Editing an antibody Fv against a clostridial DUF2187 protein

The starting design was an antibody Fv modelled against the strands and loops of a DUF2187 domain-containing protein from Clostridia, possibly a single domain of that protein.

Target: MAREMEFRMERDGLIQAGDHVELKEDTANTMAGIMYYYTIKDAIAMSNNTKKKLHRFDGTVKSIEASESYWTVTVEIEE

Starting design: VH: QVQLVQSGAEVKKPGASVKVSCKAFGYIKKDHYLHWVRQAPGQGLEWVGWIAVSGNPANYAQKFQGRVTMTRDTSISTAYMELSRLRSDDTAVYYCAREHGIWPLHWIWGQGTMVTVSS VL: DIQMTQSPSSVSASVGDRVTIACRASESEMFLQNWYQQRPGKAPQLLIYAKPRIKSGVPSRFSGSGSGTDFTLTINSLQPEDFATYYCQQMYEYSWTFGGGTKLEIK

Folding the sequences together gives this model.
């Protein structure tokens, strides 16, 4: 089943739509328990925090949308 | 383009109270916490506490327990920090800070409010 | 409460130098560690968040690294605009702790 995640990329031109990317998992202790953060390794682009742990750490870049000072990357993950 | 605009400078006598406001302007965002930080002249940054945007719980640094109260008025997107029983060593610039909204850990700071406590 | 030790408290350096600033937290590591730059009379500006992520618009000569309770800010090839005060920060359960600051001065 596919899952889409959004990532904030701080530098343009590091990846493009259609690329296969690998993800790194980080965790933090919070008042609500363990939170997960995912990073696109090639772009050093971080997801929002989530309580839903991934079981597959790679995916395909679906889209990259420019904002004023950063880029929102959407990755499709088949887990 | 979120901006935090704080109330103006205050001059107070020892023993008084001060209430600093922090008003948010800009686009729709997911608010979690608003933080207050102070900086005495020539000194480093010192965390005062946070207030949750939903509900009204607040958490204060141990140093300020019993002297600080943080509140908010959601109808005008404004948070307040009130510090009582002021002493001369409370003289500092007081900053508010909050997340950008969409992305965690991207803190936006207000311009600061100078509070001077002198007899 | 987490304690933060930042060193050095000041450093004198020349344009083109490489400077490293260190922070040590009293509790076990968390990746939620940030670095700020502050110029006199201004609010702190975020440089690096959730190490090693460099915020948009921040020059690539800035980098953050570290593991466990120890983390560093490195500035490669110092530029005139880099002379400022730098603060490390750690966030734990939404409570904030700052290092004591490092004033970077031109030699």
């Amino acid at each position: 089943m596919a899952r889409e995640m959004e990532f904030r990329m701080e530098r343009d031109g590091l990846i493009q739509a259609g690329d296969h990317v690998e993800l790194k998992e980080d965790t933090a202790n919070t008042m609500a328990g363990i939170m997960y953060y995912y990073t696109i390794k090639d772009a050093i682009a971080m997801s929002n925090n989530t309580k839903k742990k991934l079981h597959r750490f790679d995916g395909t870049v679906k889209s990259i949308e420019a904002s004023e000072s950063y880029w929102t990357v959407t990755v499709e993950i088949e887990e | 383009q979120v901006q935090l605009v704080q109330s103006g400078a205050e001059v107070k006598k020892p023993g008084a109270s001060v209430k600093v406001s922090c008003k948010a302007f800009g686009y729709i965002k997911k608010d979690h916490y608003l933080h207050w930080v102070r900086q005495a002249p020539g000194q480093g940054l010192e965390w005062v506490g946070w207030i949750a945007v939903s509900g009204n719980p607040a958490n204060y640094a141990q140093k300020f327990q019993g002297r600080v109260t943080m509140t908010r008025d959601t109808s005008i997107s404004t948070a307040y920090m009130e510090l009582s029983r002021l002493r001369s060593d409370d003289t500092a610039v007081y900053y508010c800070a909050r997340e950008h909204g969409i992305w965690p850990l991207h803190w936006i700071w207000g311009q600061g409010t100078m509070v001077t406590v002198s007899s | 409460d987490i304690q933060m030790t930042q060193s050095p408290s000041s450093v004198s350096a020349s344009v083109g130098d490489r400077v490293t600033i260190a922070c040590r937290a009293s509790e076990s590591e968390m990746f939620l560690q940030n670095w700020y730059q502050q110029r006199p009379g201004k609010a702190p500006q975020l440089l690096i968040y959730a190490k090693p992520r460099i915020k948009s618009g921040v020059p690539s000569r800035f980098s953050g690294s570290g593991s466990g309770t120890d983390f560093t800010l490195t500035i490669n090839s110092l530029q005139p605009e880099d002379f400022a005060t730098y603060y490390c920060q750690q966030m734990y359960e939404y409570s904030w702790t700052f290092g004591g600051g490092t004033k970077l001065e031109i030699k």

All structures and binding changes here were computed by a structure prediction model, and none was measured. Residues are numbered sequentially along each chain, without an antibody numbering scheme.

In CDR-H3, heavy-chain W103 lay against target E6, F7, R8 and Y70, and heavy-chain H106 hydrogen-bonded to target R8 and E10. Heavy-chain L105 and light-chain F31, A50 and R53 gathered around target M46. Light-chain CDR-L2 and the adjoining framework held the target loop residues E10 and R11, largely through hydrogen bonds. Each mutant was made from, and compared with, the best design so far, called the baseline.

Once light-chain S56R was made in CDR-L2, the predicted interaction stayed about level with the baseline. Serine had hydrogen-bonded to the side chain of target E10 and the backbone of target E10 and S69. Arginine lost these bonds but kept the one from its own backbone to E10, and it rested against target S69 and W71. Heavy-chain L105 also gained contact with target Y37. New packing may have offset the lost bonds, and the edit was not kept.

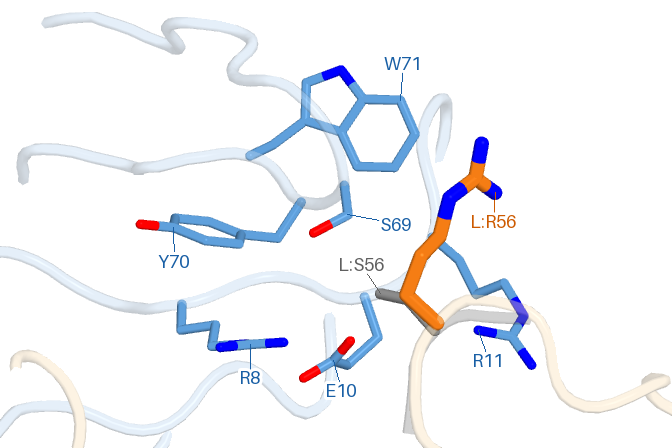
Light-chain S56R is shown with the old side chain in gray, the new one in orange, and target residues including E10, S69 and W71 in blue. Only one of the repeated predictions is pictured each time, with dashes for its possible hydrogen bonds; the description keeps to bonds found in a majority of the models.

Light-chain Y92N, in CDR-L3, appeared to compromise predicted binding severely. Tyrosine had made no consistent contact with the target, yet the mutant could not be placed with confidence. The contacts did not explain the loss, although the ring may have supported neighbouring binder loops.

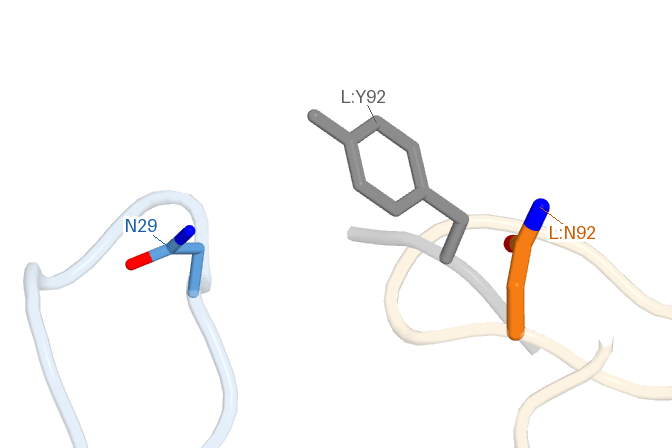
Light-chain Y92N is shown with target N29.

The light-chain I54R mutant was predicted to bind far worse. This CDR-L2 position had hydrogen-bonded to target R11 through its backbone, and the mutant gave no reliable complex. Arginine could in principle make the same bond, so the cause may have been a positive charge near R11 or the loss of a hydrophobic side chain that shaped the loop.

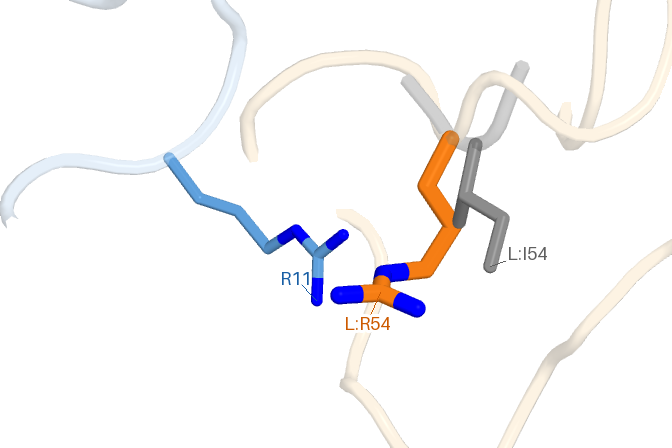
Light-chain I54R is shown beside target R11.

Heavy-chain W103F, in CDR-H3, amounted to a downgrade in modelled binding. Tryptophan had covered target E6, F7, R8 and Y70 and hydrogen-bonded to Y70, whereas the placement of the mutant was uncertain. Phenylalanine is aromatic too, but it is smaller and lacks the indole NH, and either difference could have mattered.

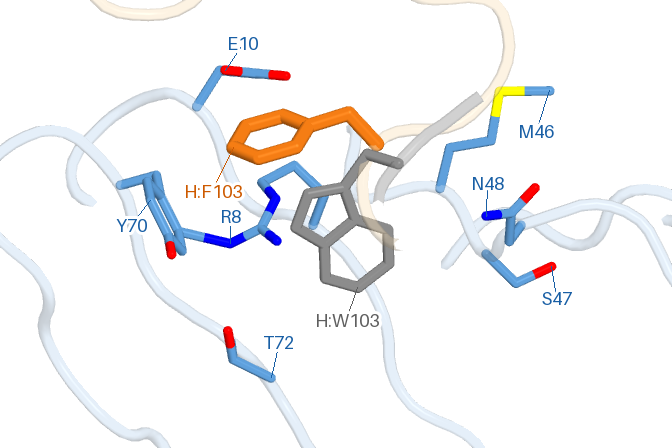
Heavy-chain W103F is shown among target residues including R8, M46 and Y70.

Predicted binding placed light-chain F31I far below the baseline. The CDR-L1 phenylalanine had rested against target D26, Y37 and M46, and with isoleucine no dependable arrangement emerged. A branched side chain probably could not replace a flat ring on this strand surface, despite being hydrophobic.

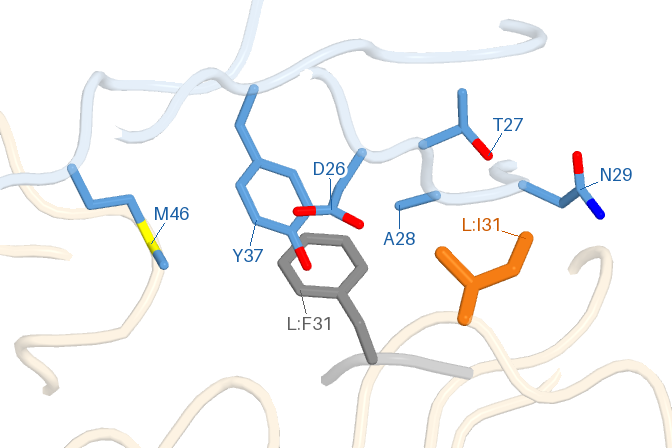
Light-chain F31I is shown with target residues including D26, Y37 and M46.

Heavy-chain Y33D, in CDR-H1, brought a large loss in computed affinity. Tyrosine had no persistent target contact, and the mutant complex was too uncertain to interpret, so the contacts offered no explanation. Exchanging a ring for a short, charged group may have disturbed the binder's own packing.

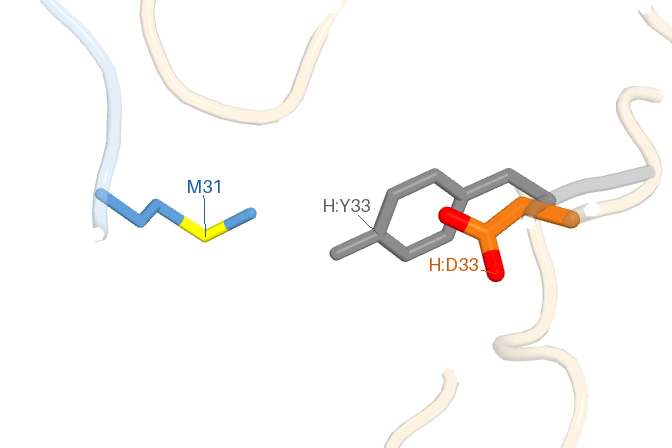
Heavy-chain Y33D is overlaid on the earlier design's pose, with target M31 drawn.

Once light-chain I54K was made in CDR-L2, the predicted interaction was badly undermined. With no trustworthy pose, the fate of the backbone hydrogen bond to target R11 could not be judged. Lysine and arginine had now fared alike, which was consistent with either charge repulsion or a need for isoleucine's shape and hydrophobicity.

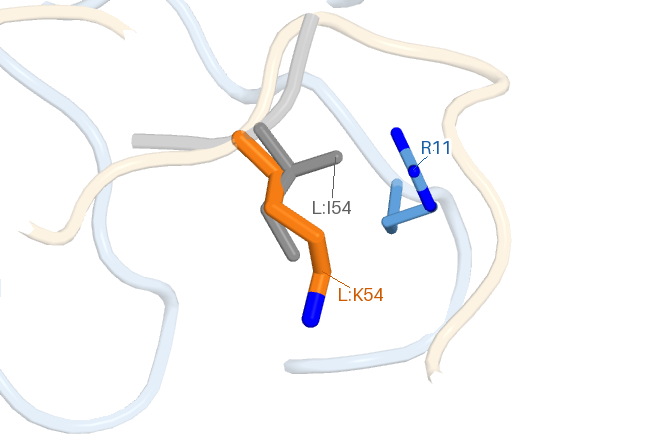
Light-chain I54K is overlaid on the earlier design's pose beside target R11.

Light-chain M30T, in CDR-L1, appeared to boost predicted binding, and this mutant became the baseline. Neither methionine nor threonine made a lasting contact with the target, so direct contacts did not account for the gain. The shorter, more polar residue may have favored a loop shape that suited its neighbour, light-chain F31.

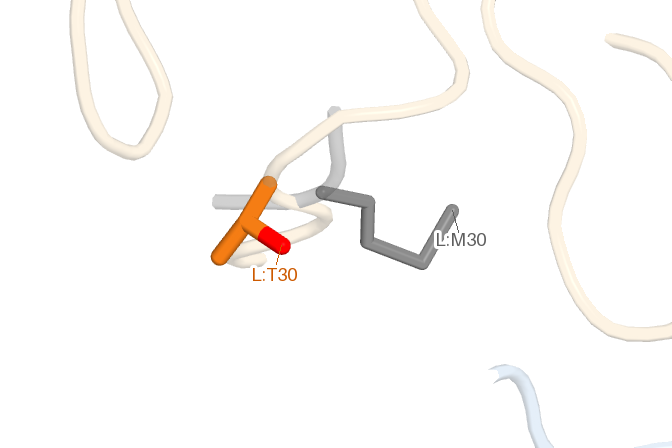
Light-chain M30T is shown with the old binder laid onto the new pose and no target residue close enough to draw.

The heavy-chain W103F mutant, remade on this baseline, was predicted to bind far worse. Here the CDR-H3 tryptophan had touched target E6, F7, R8 and Y70 without the hydrogen bond to Y70, and phenylalanine again left the complex poorly defined. This suggested that the breadth of the indole ring mattered apart from that bond.

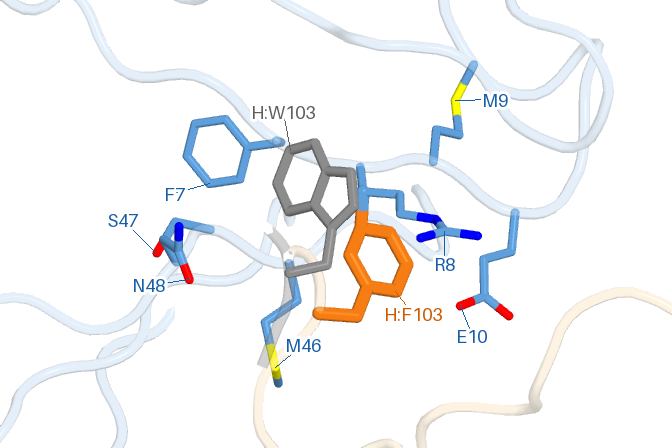
Heavy-chain W103F is shown with target residues including F7, R8 and E10.

Light-chain F31I, repeated beside the new threonine in CDR-L1, was a steep downgrade in expected binding. The ring had lain against target D26, T27 and Y37, and the isoleucine mutant could not be positioned reliably. Changing the neighbouring residue had apparently not eased the need for phenylalanine.

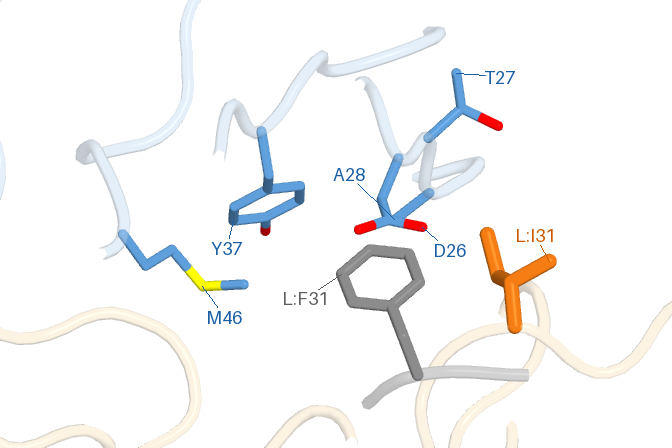
Light-chain F31I is shown near target residues including D26, T27 and Y37.

The prediction for light-chain K55R, in CDR-L2, placed it below the baseline. Both lysine and arginine hydrogen-bonded to target R11 through the backbone, so the contacts left the decline unexplained. Conserving charge and contact was not enough to make the edit neutral.

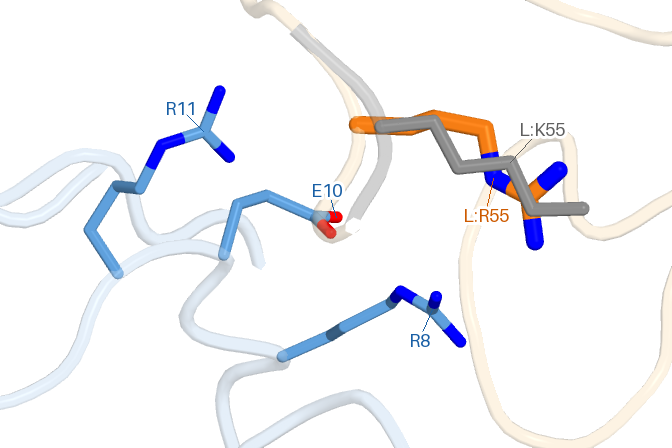
Light-chain K55R is shown with target R8, E10 and R11.

Heavy-chain L105F, in CDR-H3, gave a gain in computed affinity and joined light-chain M30T in the baseline. Leucine had touched target M46, and phenylalanine kept that contact while also reaching target Y37. The larger ring probably filled this patch better, since both methionine and tyrosine pack well against aromatic groups.

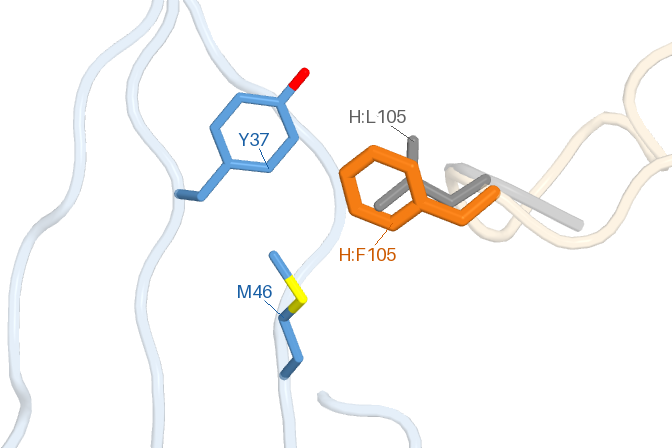
Heavy-chain L105F is shown with target Y37 and M46.

Once heavy-chain W103F was made in this altered CDR-H3, the predicted interaction was weakened. Tryptophan had spanned target E6, F7, R8, Y70 and T72, with a hydrogen bond to Y70. Phenylalanine retained only R8 of these and met target M46 and S47 instead, while light-chain S56 lost its packing against target S69. The smaller ring seemed unable to cover the surface that the indole had occupied.

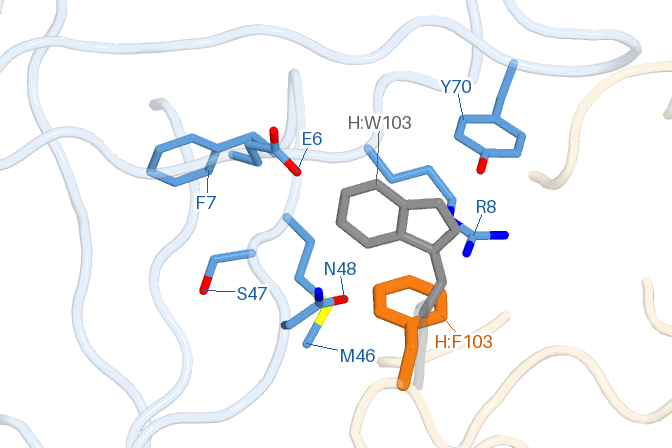
Heavy-chain W103F is shown among target residues including R8, M46, S47 and Y70.

Light-chain F31I, made on the same baseline, appeared to reduce predicted binding sharply. The CDR-L1 ring had contacted target D26, T27, Y37 and M46, whereas isoleucine held no regular contact with the target. Light-chain S56 also lost its hydrogen bond to the backbone of target E10. Although heavy-chain F105 shared the Y37 and M46 patch in the baseline, it evidently could not stand in for the light-chain ring.

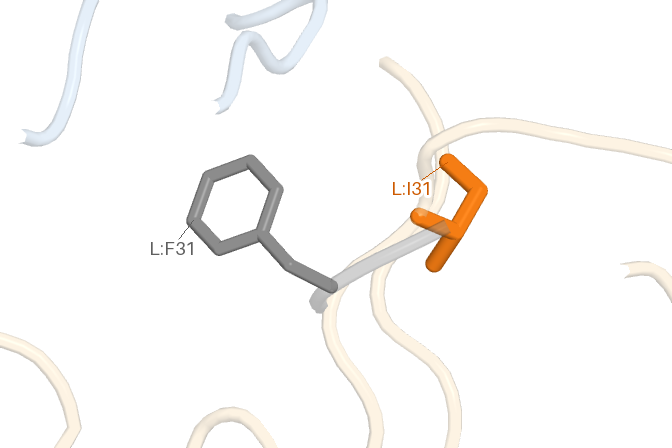
Light-chain F31I is shown with the old binder laid onto the new pose and no target residue near enough to draw.

The heavy-chain F105R mutant was predicted to bind far worse. The CDR-H3 phenylalanine had sat against target Y37 and M46, and arginine yielded no convincing pose. With phenylalanine ranking above both leucine and arginine, this patch seemed to prefer a large hydrophobic side chain, perhaps because burying a charge there was costly.

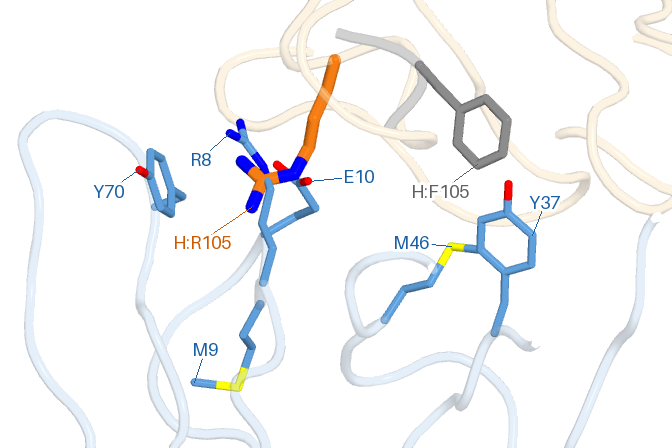
Heavy-chain F105R is overlaid on the earlier design's pose, with target residues including R8, Y37 and M46.

The best design carried light-chain M30T and heavy-chain L105F. Its predicted binding was far better than that of the starting design, and its interface was modelled with moderate confidence.

Final design: VH: QVQLVQSGAEVKKPGASVKVSCKAFGYIKKDHYLHWVRQAPGQGLEWVGWIAVSGNPANYAQKFQGRVTMTRDTSISTAYMELSRLRSDDTAVYYCAREHGIWPFHWIWGQGTMVTVSS VL: DIQMTQSPSSVSASVGDRVTIACRASESETFLQNWYQQRPGKAPQLLIYAKPRIKSGVPSRFSGSGSGTDFTLTINSLQPEDFATYYCQQMYEYSWTFGGGTKLEIK

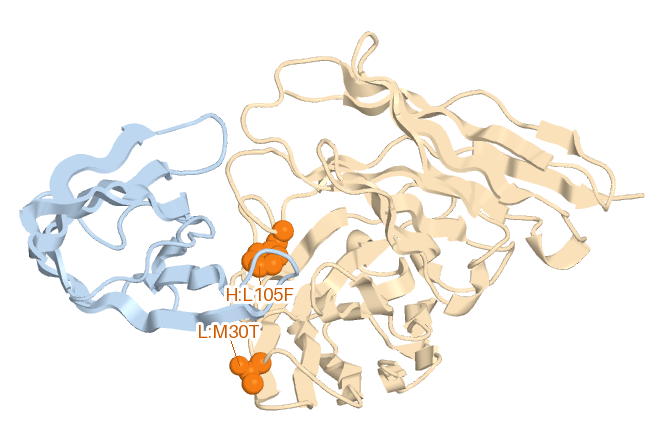
The final complex is shown with the target in pale blue, the binder in pale orange, and the side chains from light-chain M30T and heavy-chain L105F as orange spheres.

Overall, the predictions favored broad aromatic side chains against this target's strands. Tryptophan was preferred at heavy-chain 103, across target E6, F7, R8, Y70 and T72. Phenylalanine was preferred at heavy-chain 105 and light-chain 31, around target Y37 and M46. Beside these rings, target R8, E10 and R11 were held by hydrogen bonds from heavy-chain H106 and light-chain Y49, both untested, and from CDR-L2, especially its backbone. In that loop the predictions favored keeping light-chain I54 and K55, while position 56 accepted serine or arginine. Away from direct contact, they favored threonine at light-chain 30 and tyrosine at light-chain 92 and heavy-chain 33. The changes to avoid, by these predictions, were shrinking or removing the interface rings, replacing those two tyrosines with small polar or acidic residues, and placing a positive charge at light-chain 54 or heavy-chain 105.